# A helical minibinder against an archaeal DUF211 protein

The starting design is a 93-residue minibinder that rests its first and fourth helices against a DUF211 domain-containing protein from Archaea. All structures and binding effects described here come from computation and have not been measured.

Target: MLVVQKMIRRLILDVLKPHKPNVVEVSEALSHLEGVEGVNIIINEIDQQVENAKVIIVGVSISFEDIQKKLEEFGATIHSIDEVAAGKKIVEEVTTPQDSSARM

Starting design: SYEGKKRISEEEARELQRKYFREGLLVNTSKEVFDYIEKVERELKPYFDFKKVREALKKLKKSNLSDKKVKRKLFMKLSFVFIDYLEWLKENQ

Structure prediction before any mutation:
């Protein structure tokens, strides 16, 4: 029997960040968070004090709260959530005896 | 300028930034954004300098920009409110 839980697999966020830390440092820090498999950051607009970045995060069980808190530690803020993709339902009640442990 | 304003700690300023940007996630249309930014200004002007935000409000209320662009530009100016204060605070203790 499998427990169905919400697993965020993809987030696309509009983020406002100070110039430091730079996008390399931010992407590296986010990539180390549990459940994160990849981070892509695109700078859309640069002002004298702040950068607007599109932050794309992919993974298996991404915690939005963890991403938000990490960004806030850098002085960055999320002003828009552009996409959330939550994944793979794990079947609980309608299963056949054929259960593959490789699927778990 | 911060003359005549109340001083708050770095931790308090960052907490206010987190609070208002988290609330801002619920704000989407230009009308909602204008109202929200004006509310934030009223609540926080005893501590922060809102000159850049006020100037942006005047310009953006006359613009034909999409709701998303209006939000982005105003929230960018709102982020300056906090960044400018924290930089000032470092330089003045």
């Amino acid at each position: 029997m499998l427990v169905v839980q919400k697993m965020i697999r993809r987030l696309i966020l509009d983020v406002l960040k100070p110039h430091k830390p730079n996008v390399v440092e931010v992407s590296e820090a986010l990539s180390h968070l549990e459940g994160v498999e990849g981070v892509n950051i695109i700078i859309n607009e640069i002002d004298q004090q702040v950068e607007n970045a599109k932050v794309i995060i992919v993974g298996v069980s991404i915690s939005f709260e963890d991403i938000q808190k990490k960004l806030e530690e850098f002085g960055a803020t999320i002003h828009s959530i552009d996409e959330v993709a939550a994944g793979k339902k794990i079947v609980e009640e309608v299963t056949t005896p054929q259960d593959s442990s490789a699927r778990m | 300028s911060y003359e005549g304003k109340k001083r708050i700690s770095e931790e308090e300023a960052r907490e206010l930034q987190r609070k208002y940007f988290r609330e801002g996630l619920l704000v989407n249309t230009s009308k909602e954004v204008f109202d929200y930014i004006e509310k934030v200004e009223r609540e926080l002007k005893p501590y922060f300098d809102f000159k850049k935000v006020r100037e942006a409000l005047k310009k953006l209320k006359k613009s034909n920009l999409s709701d998303k662009k209006v939000k982005r530009k105003l929230f960018m100016k709102l982020s300056f409110v906090f960044i400018d204060y924290l930089e000032w605070l470092k330089e003045n203790q």

Binder helix 1 lays Phe21 and Leu25 along the target strand from Thr77 to Ile81, while Arg18 and Arg22 reach Glu72 on a target helix. Binder helix 4 crosses the strands, setting Phe75, Met76 and Phe80 on their surface and pairing basic side chains with the target's Glu45, Asp47 and Asp82. Each variant is made from, and compared with, the best design so far, called the template.

## Phe75Val

What happens when a ring on helix 4 gives way to a short, branched side chain?

Prediction: Phe75Val ranks far worse. Phe75 lies against the target's His79, whereas the variant cannot be placed reliably on the target. Valine's shorter reach and weaker helix preference may both contribute.

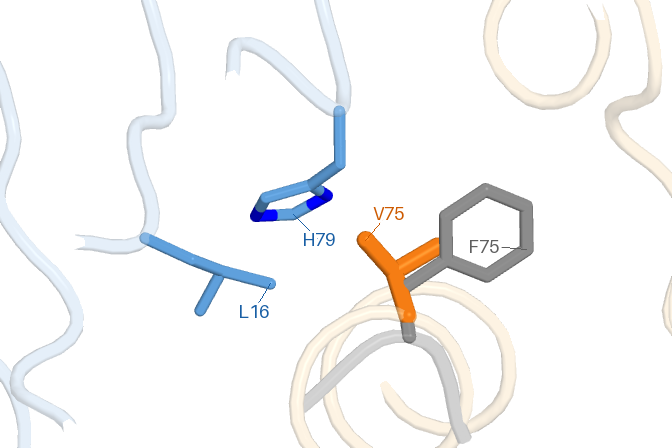
Phe75Val, laid onto the template's pose near target Leu16 and His79, with the old side chain gray, the new one orange and target residues blue. Each close-up shows one of several predicted models, with close polar atoms joined by dashes; a bond that most other predictions lack is treated as absent in the text.

## Arg18Lys

Can lysine stand in for arginine on helix 1?

Prediction: Arg18Lys is predicted to impair binding. Both side chains are positive and both rest against the target's Glu72, so the contacts do not explain the difference.

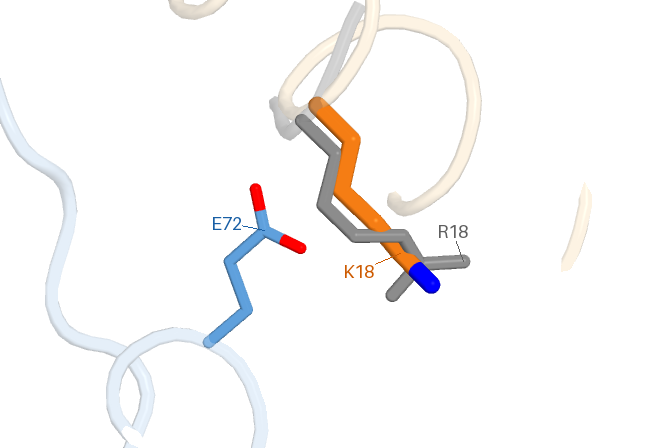
Arg18Lys beside target Glu72.

## Ser79Phe

How does a large aromatic residue fare in place of a serine on helix 4?

Prediction: Ser79Phe ranks far better and becomes the template. Serine only grazes the target's Leu16 and Val50. Phenylalanine packs against both and also reaches Lys17, Pro18 and Thr77, probably burying a largely nonpolar patch that serine leaves open. Elsewhere, binder Arg72 gains a salt bridge to target Asp14, while binder Lys71 loses its hydrogen bond to the backbone of target His79.

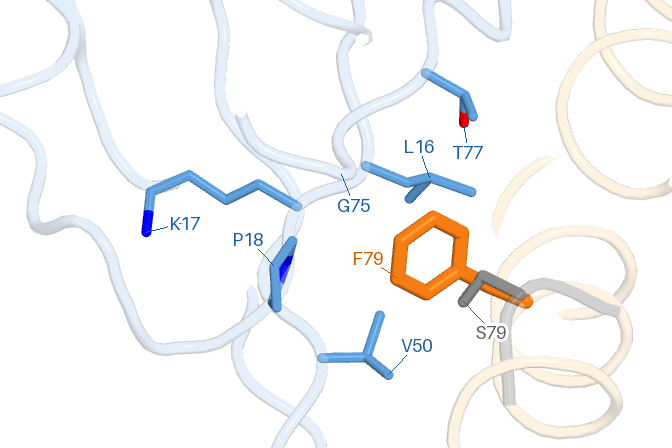
Ser79Phe among target Leu16, Lys17, Pro18, Val50 and Thr77.

## Phe21Thr

What follows from putting a small polar residue at position 21 of helix 1?

Prediction: With Phe21Thr, predicted affinity is lower. In the template, Phe21 touches the target's Leu16 and Thr77, but threonine reaches only Thr77. The ring seems to help cover the same patch as binder Phe79.

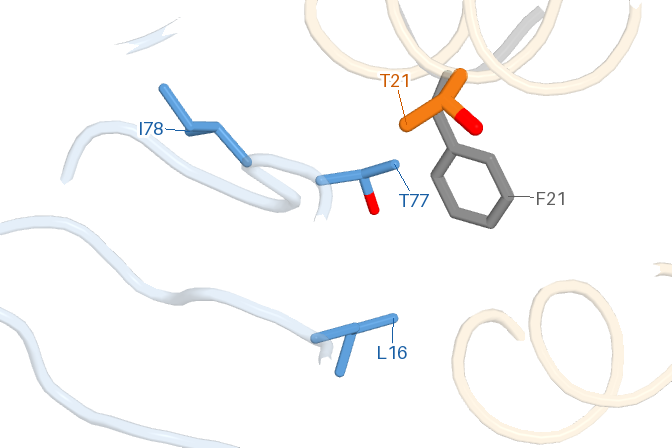
Phe21Thr with target Leu16, Thr77 and Ile78.

## Leu25Lys

Does a charged side chain suit the place where helix 1 meets the target strand?

Prediction: Leu25Lys is predicted to be strongly deleterious. Leucine lies on the target's Ile78, His79 and Ser80, while lysine only brushes the first two. Binder Arg18 and Arg22 also lose their contacts with the target helix. The cost of burying a charge may push helix 1 out of position.

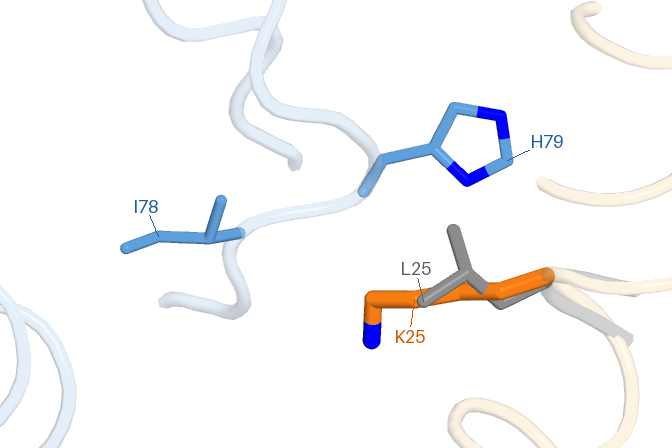
Leu25Lys near target Ile78 and His79, with the old binder laid onto the new pose.

## Met76Tyr

What does tyrosine do in place of a flexible methionine on helix 4?

Prediction: Met76Tyr is predicted to be neutral, and the template keeps methionine. Met76 contacts the target's Glu45, Val50 and Asn52; tyrosine contacts Leu16, Asp47 and Val50 and hydrogen-bonds to Asp47. However, binder Lys77 loses its salt bridge to Asp47, and binder Phe80 loses packing, so gains and losses may cancel.

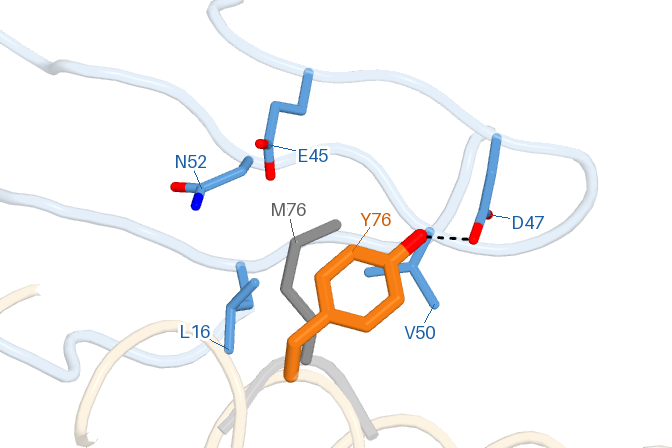
Met76Tyr with target Leu16, Glu45, Asp47, Val50 and Asn52.

## Arg14Leu

How does the design respond to leucine on helix 1, at the rim of the interface?

Prediction: Arg14Leu ranks far worse. Arg14 makes only glancing contact with the target's Gly75, yet the variant has no dependable bound arrangement. So slight a contact does not account for the result.

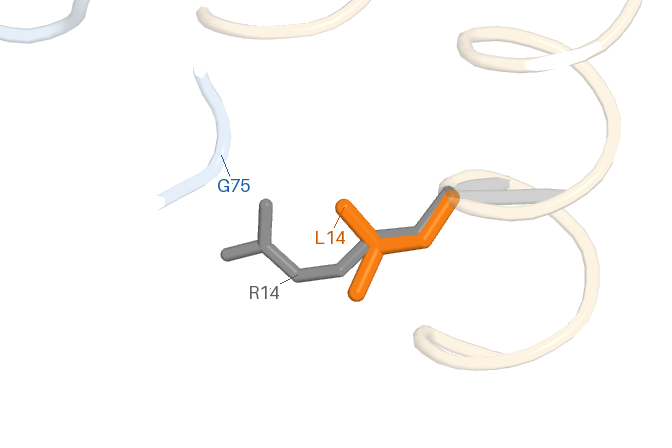
Arg14Leu near target Gly75, with the variant laid onto the template's pose.

## Arg22Met

What if position 22 on helix 1 stays long but becomes uncharged?

Prediction: Arg22Met is predicted to be deleterious. Methionine preserves the packing against target Gln68 but cannot form arginine's salt bridge to Glu72. Binder Arg18 pairs with that glutamate instead, apparently without making up the loss.

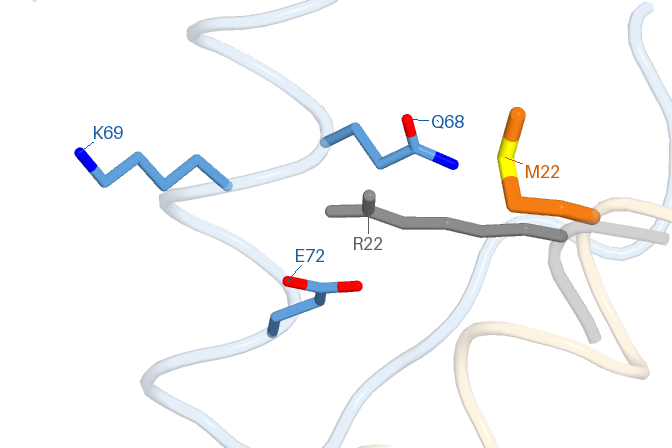
Arg22Met facing target Gln68, Lys69 and Glu72.

## Glu23Ala

Does it matter if a helix 1 glutamate outside the interface becomes alanine?

Prediction: Glu23Ala is predicted to improve binding and is carried forward. Neither residue has a lasting contact with the target, although binder Lys52 gains a hydrogen bond to target Gln48. Alanine favors helices, and removing a negative charge may suit this acidic site, but both reasons are inferences.

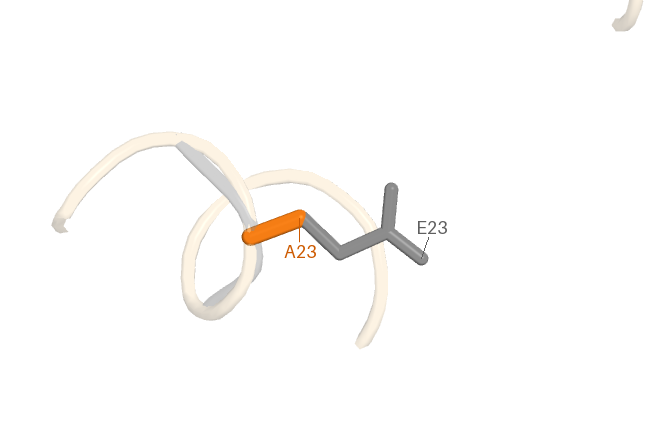
Glu23Ala, with no target residue close enough to draw.

## Tyr2Asn

What comes of exchanging tyrosine for asparagine in the binder's N-terminal loop?

Prediction: Tyr2Asn ranks better and joins the template. Position 2 makes no steady target contact before or after. Binder Lys71 trades packing on target His79 for hydrogen bonds to that residue's backbone and to Ser80, while binder Lys68 moves near the like-charged target Lys54. The new bonds may help, though their link to position 2 is unclear.

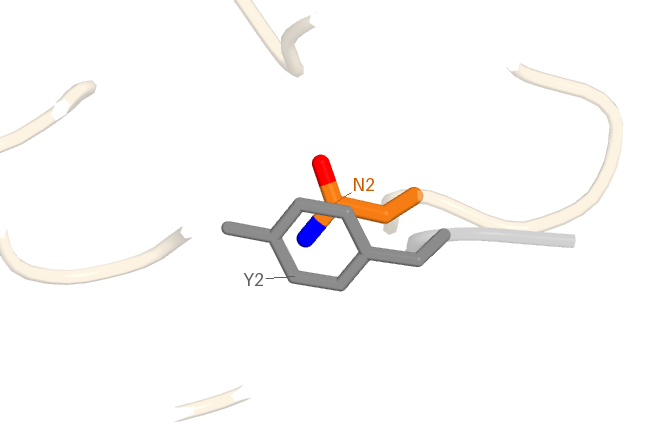
Tyr2Asn, with no target residue near enough to show.

## Arg14Leu on the updated template

How does this substitution fare with Ala23 and Asn2 in place?

Prediction: Arg14Leu ranks worse, by a smaller margin than before. Arginine skims target Gly75, and leucine finds no steady partner. Binder Lys71 loses its hydrogen bonds to target His79 and Ser80. Two unfavorable results suggest that Arg14 helps indirectly, perhaps through its charge.

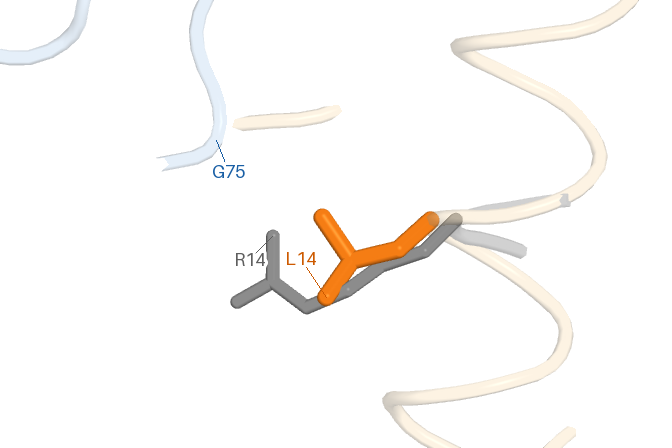
Arg14Leu beside target Gly75.

## Arg72Tyr

Can a polar aromatic residue take the place of arginine on helix 4?

Prediction: Predicted affinity is much lower with Arg72Tyr. Both residues lie against the target's Asn52 and His79, but the salt bridge to Glu45 gives way to a hydrogen bond and packing. Binder Lys73 also loses its bridge to Glu45, which probably leaves that charge poorly compensated.

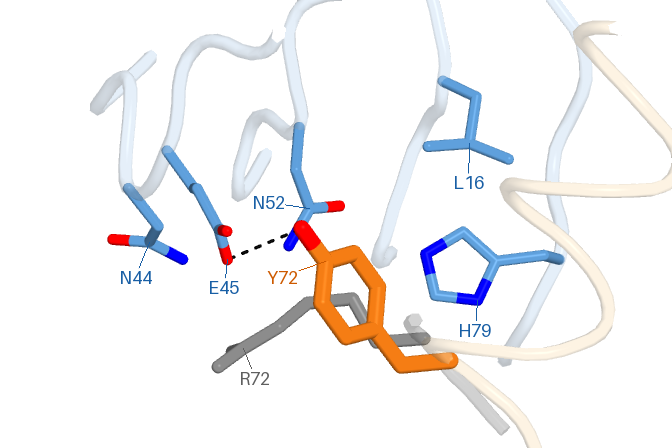
Arg72Tyr with target Leu16, Asn44, Glu45, Asn52 and His79.

## Arg72Trp

What about the larger ring system of tryptophan?

Prediction: Arg72Trp is predicted to impair binding severely. Tryptophan covers the target's Glu45, Asn52 and His79, but the salt bridges from binder positions 72 and 73 again disappear. Together, the two variants suggest that packing cannot replace positive charge here, though ring bulk may also play a part.

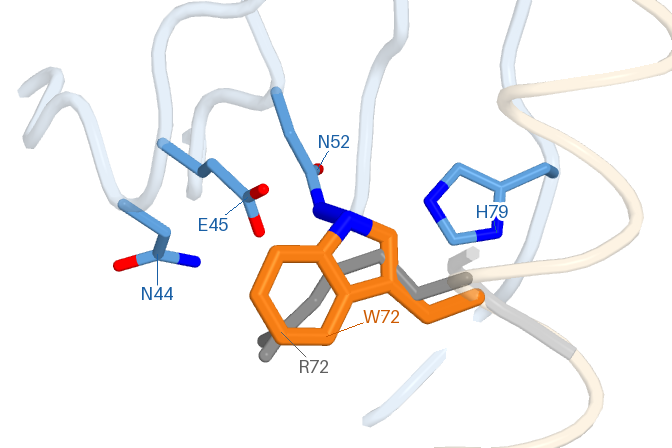
Arg72Trp with target Asn44, Glu45, Asn52 and His79.

## Phe79Leu

How does an aliphatic side chain compare with the ring at position 79?

Prediction: Phe79Leu ranks worse. Leucine retains contact with the target's Leu16, Lys17 and Val50 but misses Pro18 and Thr77, and binder Phe21 comes away from Leu16. Leucine appears too small to span the patch.

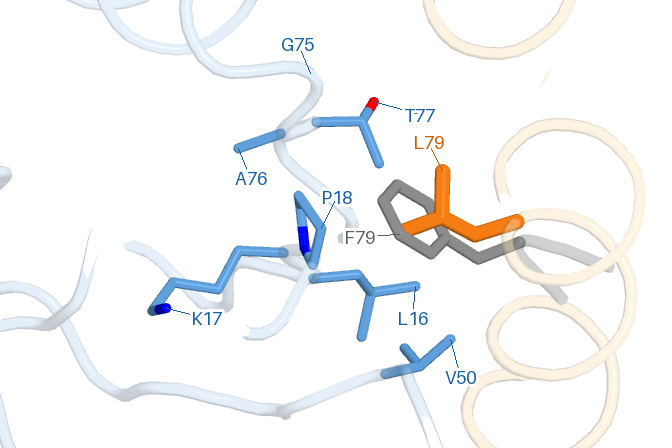
Phe79Leu among target Leu16, Lys17, Pro18, Val50 and Thr77.

## Lys71Gln

What is the effect of a neutral amide in place of this helix 4 lysine?

Prediction: Lys71Gln is predicted to be highly deleterious. Lysine donates hydrogen bonds to the target's His79 backbone and to Ser80, whereas glutamine holds no lasting contact. Although glutamine can also donate hydrogen bonds, it may lack the reach or charge needed here.

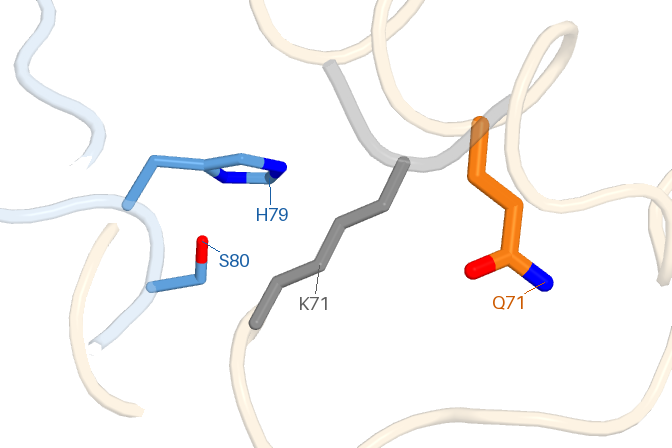
Lys71Gln beside target His79 and Ser80.

## Phe79Ile

Does isoleucine, which branches close to the backbone, suit position 79?

Prediction: Phe79Ile lowers predicted affinity. Of the ring's target partners, only Leu16 and Val50 remain, and binder Phe21 again loses Leu16. Taken with serine and leucine, this points to a preference for a broad, flat side chain.

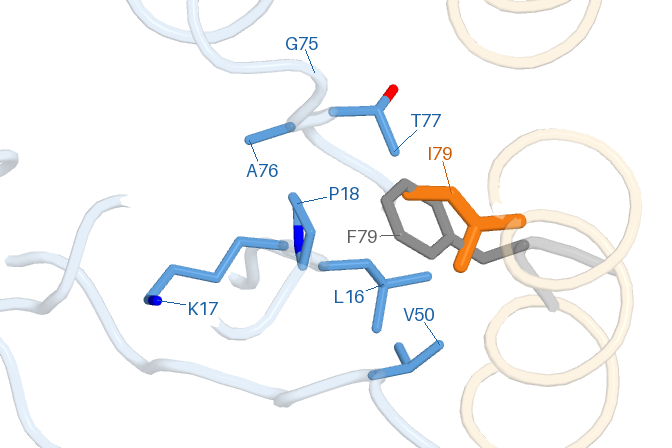
Phe79Ile among target Leu16, Lys17, Pro18, Val50 and Thr77.

## The final design: Tyr2Asn, Glu23Ala and Ser79Phe

The best design carries these three substitutions. It ranks far better than the start, and its interface is predicted with confidence.

Final design: SNEGKKRISEEEARELQRKYFRAGLLVNTSKEVFDYIEKVERELKPYFDFKKVREALKKLKKSNLSDKKVKRKLFMKLFFVFIDYLEWLKENQ

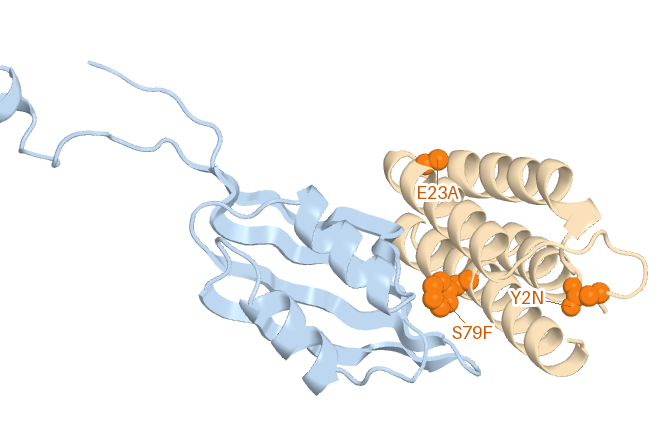
The final complex, with the target pale blue, the binder pale orange and the side chains from Tyr2Asn, Glu23Ala and Ser79Phe as orange spheres.

## What this target wants from a binder

The predictions favor a nonpolar center built from large side chains. Phenylalanine is the best residue tried at binder position 79, where it spans the target patch around Leu16, Pro18 and Val50. Binder Phe21 adjoins it, while Phe75 and Leu25 cover the strand around target His79. Position 76 accepts methionine or tyrosine about equally.

Around that center, the predictions favor long, positive side chains: binder Arg72 for target Glu45, Arg22 for target Glu72, and Lys71 for the target's His79 backbone and Ser80. Arginine is also preferred at binder positions 14 and 18, as are Ala23 and Asn2 away from the interface, for reasons the contacts leave open.

The changes to avoid, by these predictions, are shrinking the interface phenylalanines, placing lysine at position 25, and trading the basic residues at positions 14, 22, 71 and 72 for neutral ones, even when the replacement still packs against the target.